User: The target is a eukaryotic thioredoxin-like protein, possibly one domain of a longer chain: MSVLLPTLSSKQEVDSVILNTEDLLLVLRFGRASDITCMQQDDILAKTAEQLRKMAVIYCVSVDEVPVYVQYFDITLIPATIFFFNGQHMKVDWGTPDHTKFIGNFKTKQDFIDVVEVLYRGAMKGKVMVTSPLDPRDVPKYELIYKNI

The starting minibinder has 73 residues: MRERRIVEEVYRAYRRAGGDAELIARNLYEQYERETDPDLRAVIRRLAAIVASYRNRDDEEELIEELEEFARQ

Co-folded model of the target and the binder:
Amino acid sequence: MSVLLPTLSSKQEVDSVILNTEDLLLVLRFGRASDITCMQQDDILAKTAEQLRKMAVIYCVSVDEVPVYVQYFDITLIPATIFFFNGQHMKVDWGTPDHTKFIGNFKTKQDFIDVVEVLYRGAMKGKVMVTSPLDPRDVPKYELIYKNI
Amino acid sequence: MRERRIVEEVYRAYRRAGGDAELIARNLYEQYERETDPDLRAVIRRLAAIVASYRNRDDEEELIEELEEFARQ
């Protein structure tokens, strides 16, 4: 039986996991539990959480209850997935202009596993940015909104 | 077990809805919001996510297999 992903519902809870998660990749999925697209993402995350437990810990974050982080990360589309390691915001070059977050759903469980592995290994080497292992065709394209239009 | 009964009800609802996974997932989330037993709340919410993963998919056999696996523990 899959473990239910814990949900963070305050700035204080988010601050706490960012500051206190040591030597594991912190995965924060911003969204709404009632949103169908977030449910689809959460299924992938929940099904992989146990096998990834030595590399990562995964939380859902309620965008309605944590507006400060929504504003800070400029979250305008959900689900949005953001990564930290030892208090450091990790960036990923998805082949798109926005390296601060992954917008939308991972296509497969293996895609998420691959992302976690690359981020974890990079972070253990002291990197703050990695190159995405995903097929560029599987990364949602919303970057036109951010091209100074 | 109570989980098996819930899974059977989810499958029947899914079939009655003509395979509308989105509708069933949304109904499960509403049920989750009303449920007070913490163990049942977790089960219902997990089932909502499982059913949602079949949104816009024509994979009824896969959903059945996944629901049976969920009920088995």

Where does it sit on the target?

Reply: It covers the target's N-terminal loop, the loop at Ala33 and Ser34, and a helix presenting hydrophobic Ile36 and Met39 alongside polar Gln40, Asp43 and Lys47. Binder helix 3 supplies much of the interface, supported by helices 2 and 4. All structures and effects on binding here are computed by a predictive model, not measured.

User: What does the binder mutation Glu66Asp do?

Reply: Glu66, on helix 4, forms a salt bridge with target Lys47 near the like-charged target Asp43. The variant ranks far better and becomes the incumbent. Asp66 keeps both relationships, so the contacts do not explain the gain, though a shorter side chain may lose less freedom on forming the bridge.

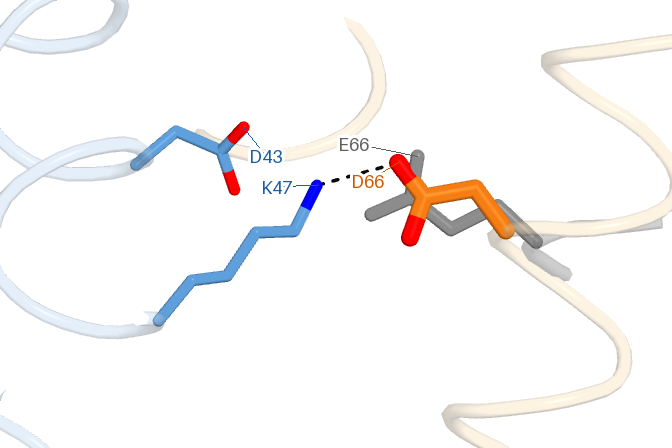
Glu66Asp beside target Asp43 and Lys47, with the old side chain gray, the new one orange and target residues blue. The close-ups each come from a single predicted structure, whose polar contacts are dashed; the text follows the consensus of the predictions, so the two can differ.

User: How does Arg45Ile compare with that incumbent?

Reply: Arg45, on helix 3, rests against target Leu4 and in the starting design lies near target Arg29, another positive charge. Isoleucine is expected to reduce affinity sharply, and no reliable pose emerges. Its short, branched side chain may lack the reach to cover Leu4.

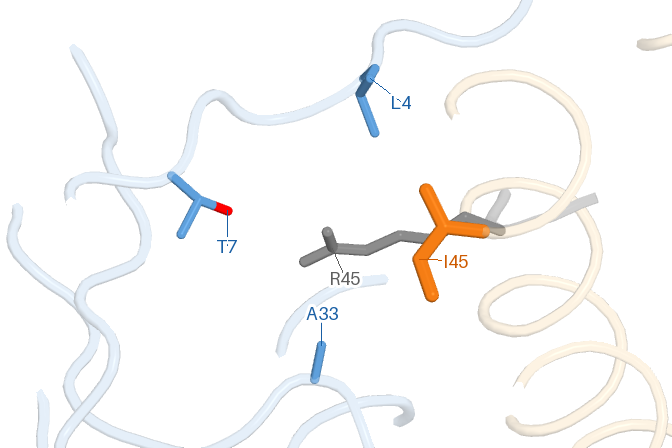
Arg45Ile with target Leu4, Thr7 and Ala33.

User: And Ile50Phe?

Reply: Ile50, on helix 3, only grazes target Asp43 and Lys47. This trial ranks far worse, leaving the binder's placement uncertain. Such light contacts explain little, but the ring might disturb the binder's own packing.

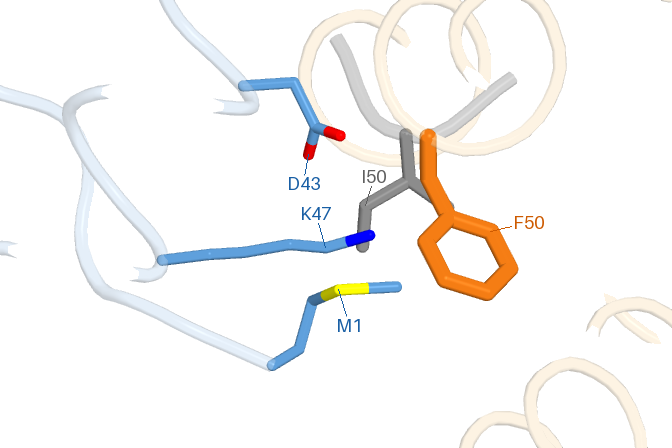
Ile50Phe with target Met1, Asp43 and Lys47.

User: What about Ala49Leu?

Reply: Ala49 sits on helix 3 against target Asp43. Leucine ranks far worse, with no dependable docking. A branched hydrocarbon may crowd that carboxylate while offering it no polar partner.

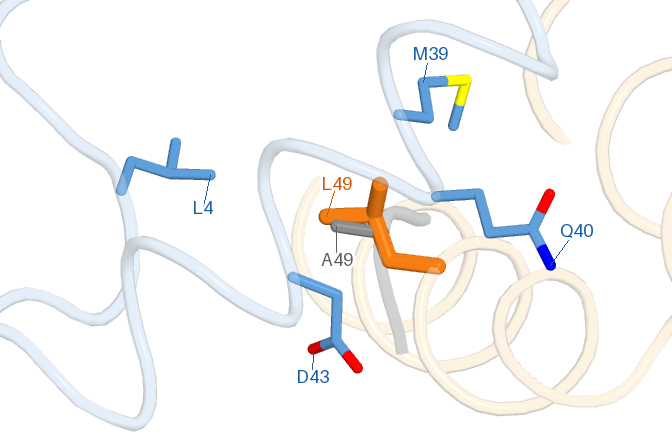
Ala49Leu with target Leu4, Met39, Gln40 and Asp43.

User: What happens with Glu33Arg?

Reply: Glu33, on helix 2, has no consistent contact with the target. The ranking is about the same, so the incumbent stays. Arginine finds no steady partner either, which probably explains why the charge reversal is tolerated.

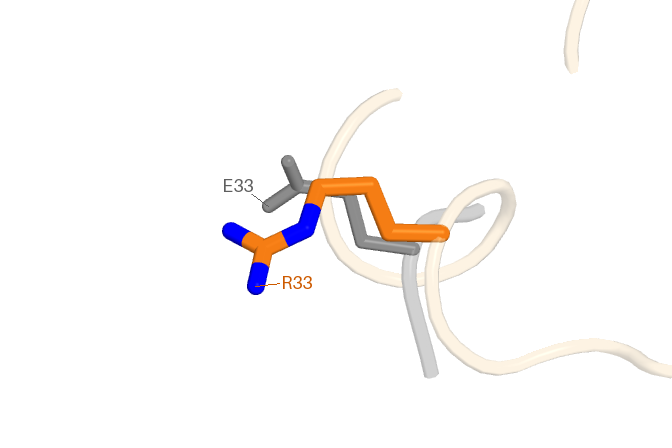
Glu33Arg, with no target residue near enough to draw.

User: How does Tyr29Glu fare?

Reply: Binder Tyr29, on helix 2, lies across target Ala33, Ser34 and Met39. The mutation is expected to reduce affinity greatly, and the binding arrangement becomes uncertain. Glutamate likely makes a poor cover for this partly hydrophobic patch, being charged and lacking a broad face.

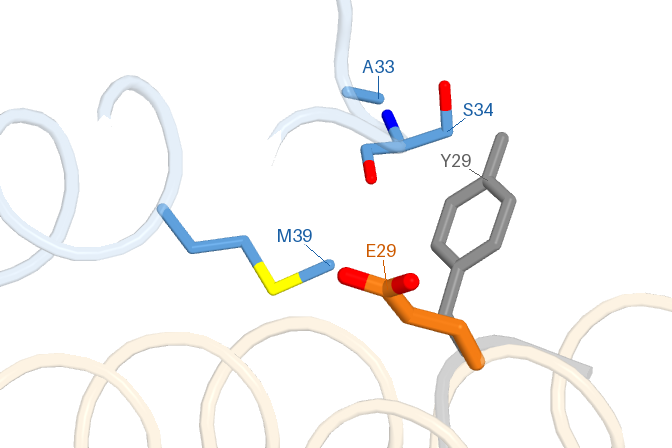
Tyr29Glu laid onto the earlier design's pose, with target Ala33, Ser34 and Met39.

User: And Ser53Gln?

Reply: Ser53, on helix 3, nestles against target Asp43 and hydrogen-bonds to it. Glutamine ranks far worse and gives no trustworthy pose. It can also donate hydrogen bonds, but probably overshoots a partner that a short hydroxyl side chain already reaches.

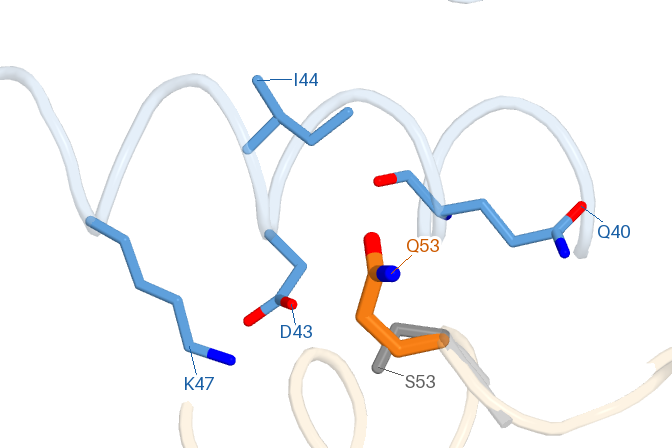
Ser53Gln overlaid on the earlier pose, with target Gln40, Asp43, Ile44 and Lys47.

User: What does Tyr29Thr do?

Reply: It replaces the ring covering target Ala33, Ser34 and Met39. The result ranks far worse, without a settled placement. Threonine is neutral and retains a hydroxyl, so losing the ring looks like the problem it shares with glutamate.

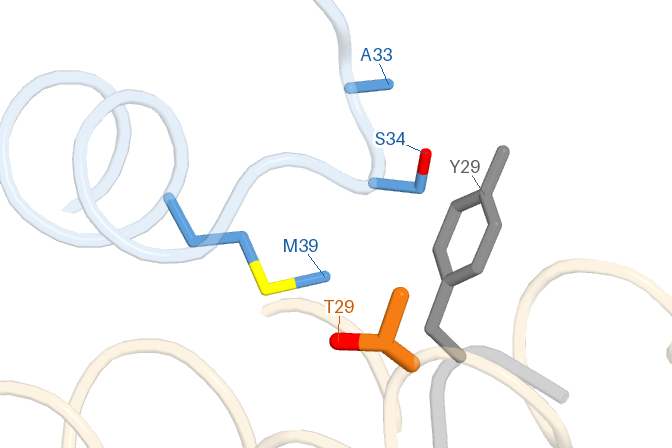
Tyr29Thr with target Ala33, Ser34 and Met39.

User: What about Gln73Val?

Reply: Gln73, at the binder's C-terminus, touches target Met1. Expected affinity is essentially unchanged, and the mutation is not kept. Valine touches Met1 too, suggesting that this contact does not need an amide.

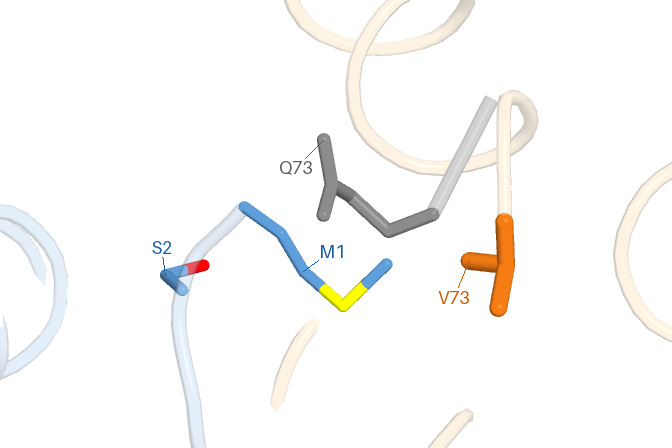
Gln73Val with target Met1 and Ser2.

User: How does Ala49Tyr fare?

Reply: The alanine's methyl group meets target Asp43. With tyrosine there, the design ranks far worse and cannot be placed with confidence. A large, rigid ring is probably hard to accommodate against the target helix.

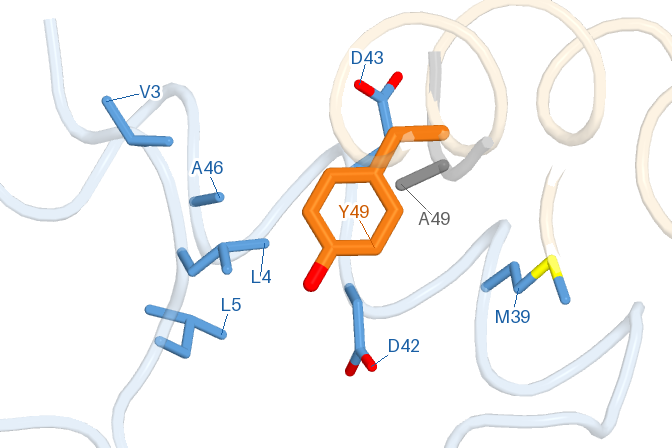
Ala49Tyr with nearby target residues, including Leu4, Met39, Asp42 and Asp43.

User: And Glu22Pro?

Reply: Glu22, on helix 2, leans on target Ile36. A large reduction in affinity is expected, and no clear pose results. Proline lacks a backbone amide hydrogen and restricts the chain, so it may distort the helix that also carries binder Arg26 and Tyr29.

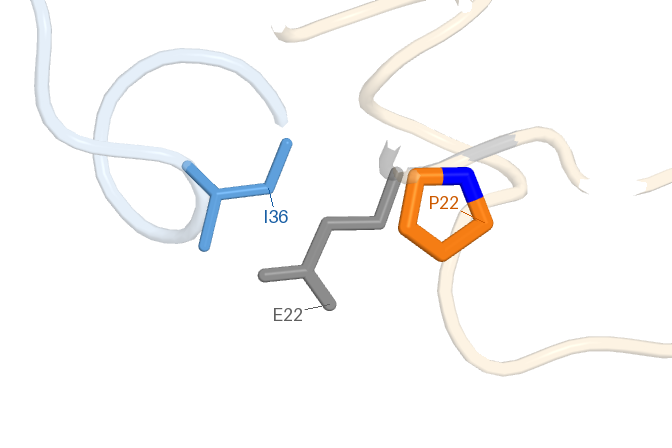
Glu22Pro overlaid on the earlier pose, with target Ile36.

User: What happens with Ala49Gln?

Reply: The starting point is again alanine against target Asp43. Glutamine is expected to enhance affinity greatly, and it joins Asp66 in the incumbent. Gln49 contacts target Met39 and Asp42, while binder Arg46 gains contact with target Leu4. A flexible stem with a neutral, polar tip plausibly suits this mixed hydrophobic and acidic surface better than leucine's fork or tyrosine's ring.

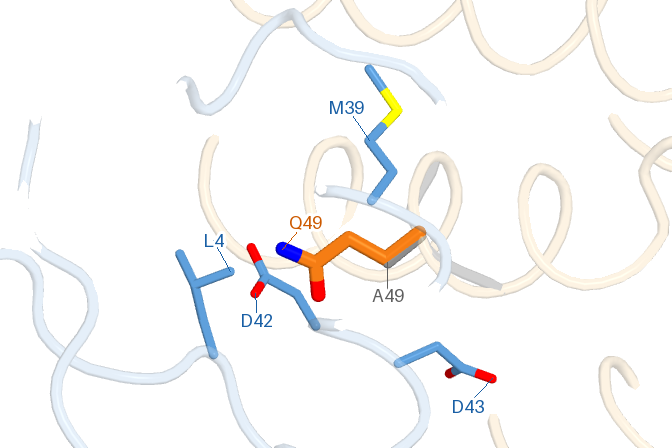
Ala49Gln with target Leu4, Met39, Asp42 and Asp43.

User: What does Arg12Glu do to that design?

Reply: Arg12, on helix 1, makes no lasting target contact. The variant ranks about level and is not carried forward. Glutamate does not engage the target either, so charge here seems to matter little.

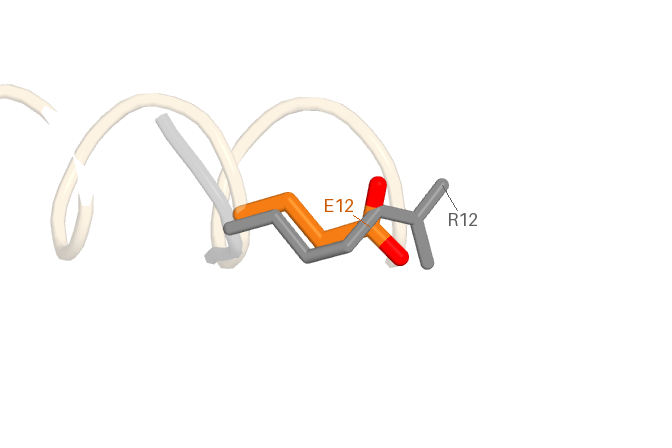
Arg12Glu, with no target residue close enough to show.

User: How about Ala52Leu?

Reply: Ala52, on helix 3, fits against target Ile36 and Met39. Leucine ranks far worse, with no convincing docked arrangement. Although these neighbours are hydrophobic, the space probably cannot take much more than a methyl group.

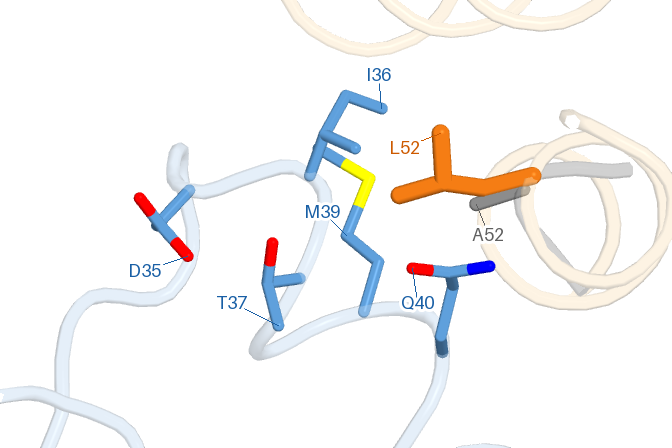
Ala52Leu overlaid on the earlier pose, with target Asp35, Ile36, Thr37, Met39 and Gln40.

User: And Tyr29Phe?

Reply: This removes the hydroxyl from the ring on target Ala33, Ser34 and Met39. The ranking hardly moves, and the incumbent keeps tyrosine. Phenylalanine covers the same residues, which, taken with the glutamate and threonine trials, points to the ring as the useful part.

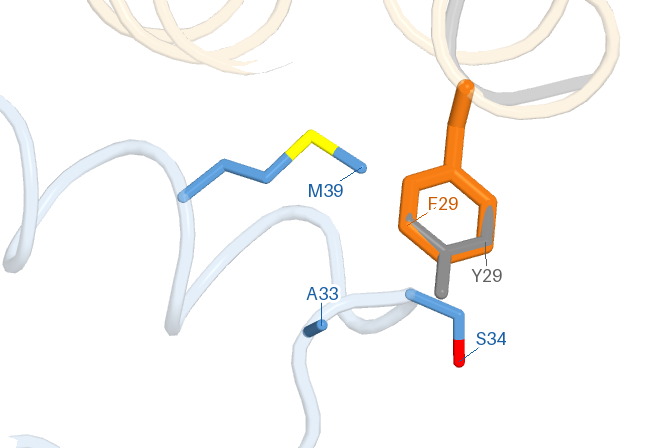
Tyr29Phe with target Ala33, Ser34 and Met39.

User: What about Gln49Arg?

Reply: Gln49 lies against target Met39 and Asp42. Arginine is expected to reduce affinity steeply, and the pose becomes unreliable. Despite the acids nearby, it may be too long, or bring its charge too near target Arg29.

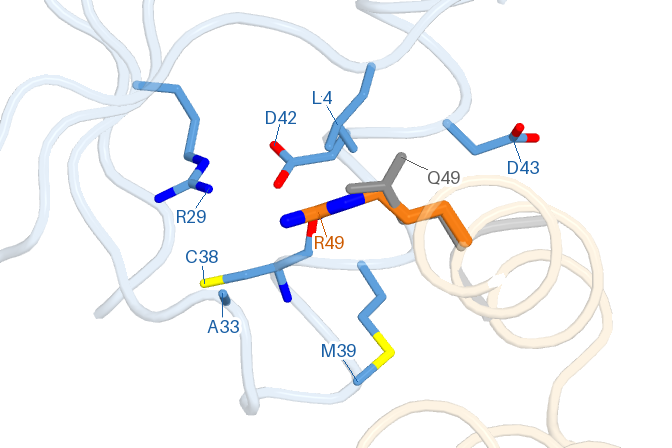
Gln49Arg overlaid on the earlier pose, with target residues including Arg29, Met39, Asp42 and Asp43.

User: How does Arg46Phe fare?

Reply: Binder Arg46, on helix 3, hydrogen-bonds to target Ser2, forms a salt bridge with target Asp43, and touches target Val3, Leu4 and Ala46, with the like-charged target Lys47 nearby. The mutation ranks far worse. Phenylalanine still touches target Ser2, Val3 and Leu4, but makes neither polar link. Binder Ser53 also loses its hydrogen bond to target Asp43, and binder Arg55 its hydrogen bond and packing with target Gln40. Arg46 therefore seems to help position the wider interface.

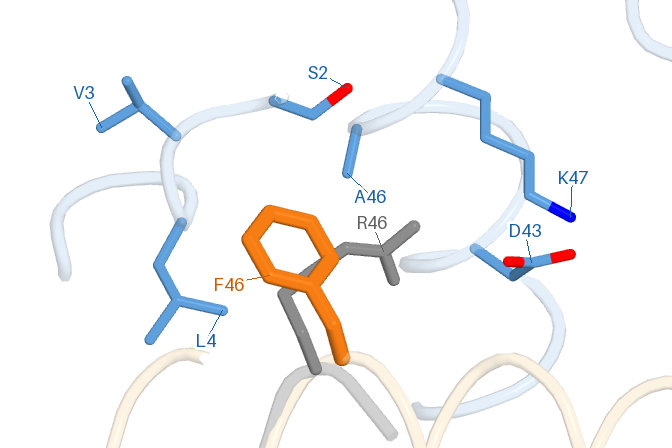
Arg46Phe with target Ser2, Val3, Leu4, Asp43, Ala46 and Lys47.

User: What does Glu22Arg do?

Reply: Glu22 rests on target Ile36. Arginine ranks worse and is not kept. It still touches Ile36, but binder Ser53 loses its packing against target Asp43, and binder Arg55 loses its contact with target Ile36 and hydrogen bond to target Thr37. Added positive charge may shift the binder's interface arginines.

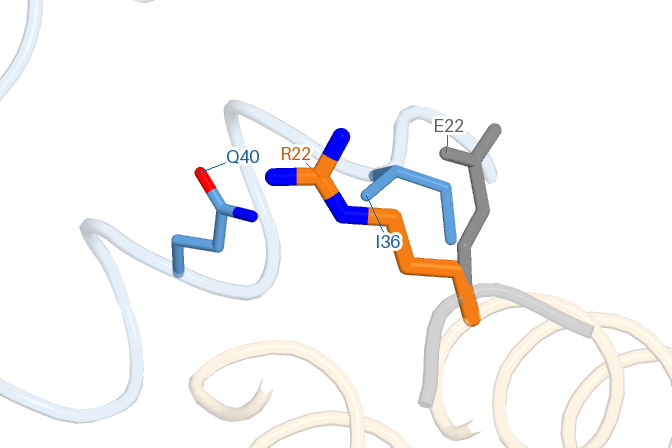
Glu22Arg with target Ile36 and Gln40.

User: And Ala52Val?

Reply: Ala52 is tucked against target Ile36 and Met39. Valine is expected to reduce affinity, so alanine stays. Val52 keeps those contacts and adds target Gln40, but binder Arg46 loses target Leu4, and binder Arg55 loses its hydrogen bonds to target Thr37 and Gln40. As with leucine, extra bulk probably wedges the surfaces apart.

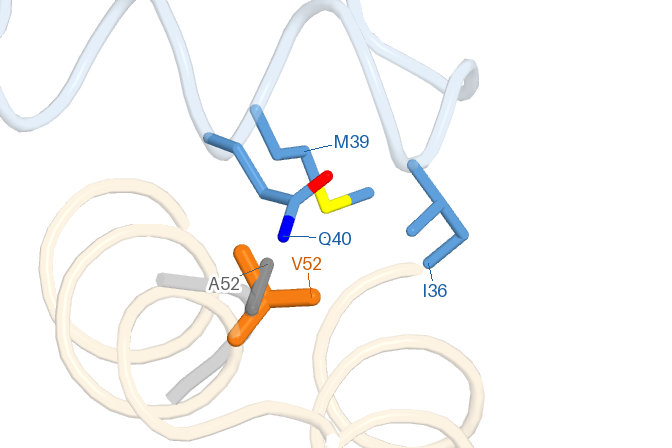
Ala52Val with target Ile36, Met39 and Gln40.

User: Which design ranks best overall?

Reply: The incumbent, Glu66Asp + Ala49Gln, ranks far better than the start and has a confidently predicted interface. Its sequence is: MRERRIVEEVYRAYRRAGGDAELIARNLYEQYERETDPDLRAVIRRLAQIVASYRNRDDEEELIEDLEEFARQ

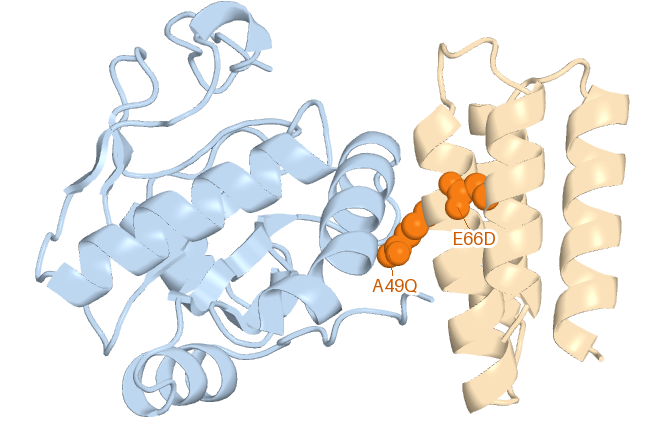
The whole final complex, with the target pale blue, the binder pale orange and the changed side chains, Gln49 and Asp66, as orange spheres.

User: What does this target want from a binder?

Reply: The predictions favor a closely fitted helix 3: Arg45 reaching target Leu4, Arg46 linking target Ser2 and Asp43, and a small Ser53 bonding to that same aspartate. They prefer neutral, polar glutamine at binder position 49, against target Met39 and Asp42, and tiny alanine at 52, against target Ile36 and Met39.

Around that helix, they favor an aromatic ring at binder position 29 and the shorter acid, aspartate, at 66 beside target Lys47. Binder Glu22, Arg26 and Arg55 gather around target Ile36, though no trial mutates those arginines. Binder positions 12, 33 and 73 tolerate the substitutions tried.

The predictions argue against enlarging binder residues 50, 52 or 53, putting leucine, tyrosine or arginine at 49, and putting proline or arginine at 22. They also disfavor removing the ring at 29 or trading Arg45 or Arg46 for the hydrophobic side chains tried.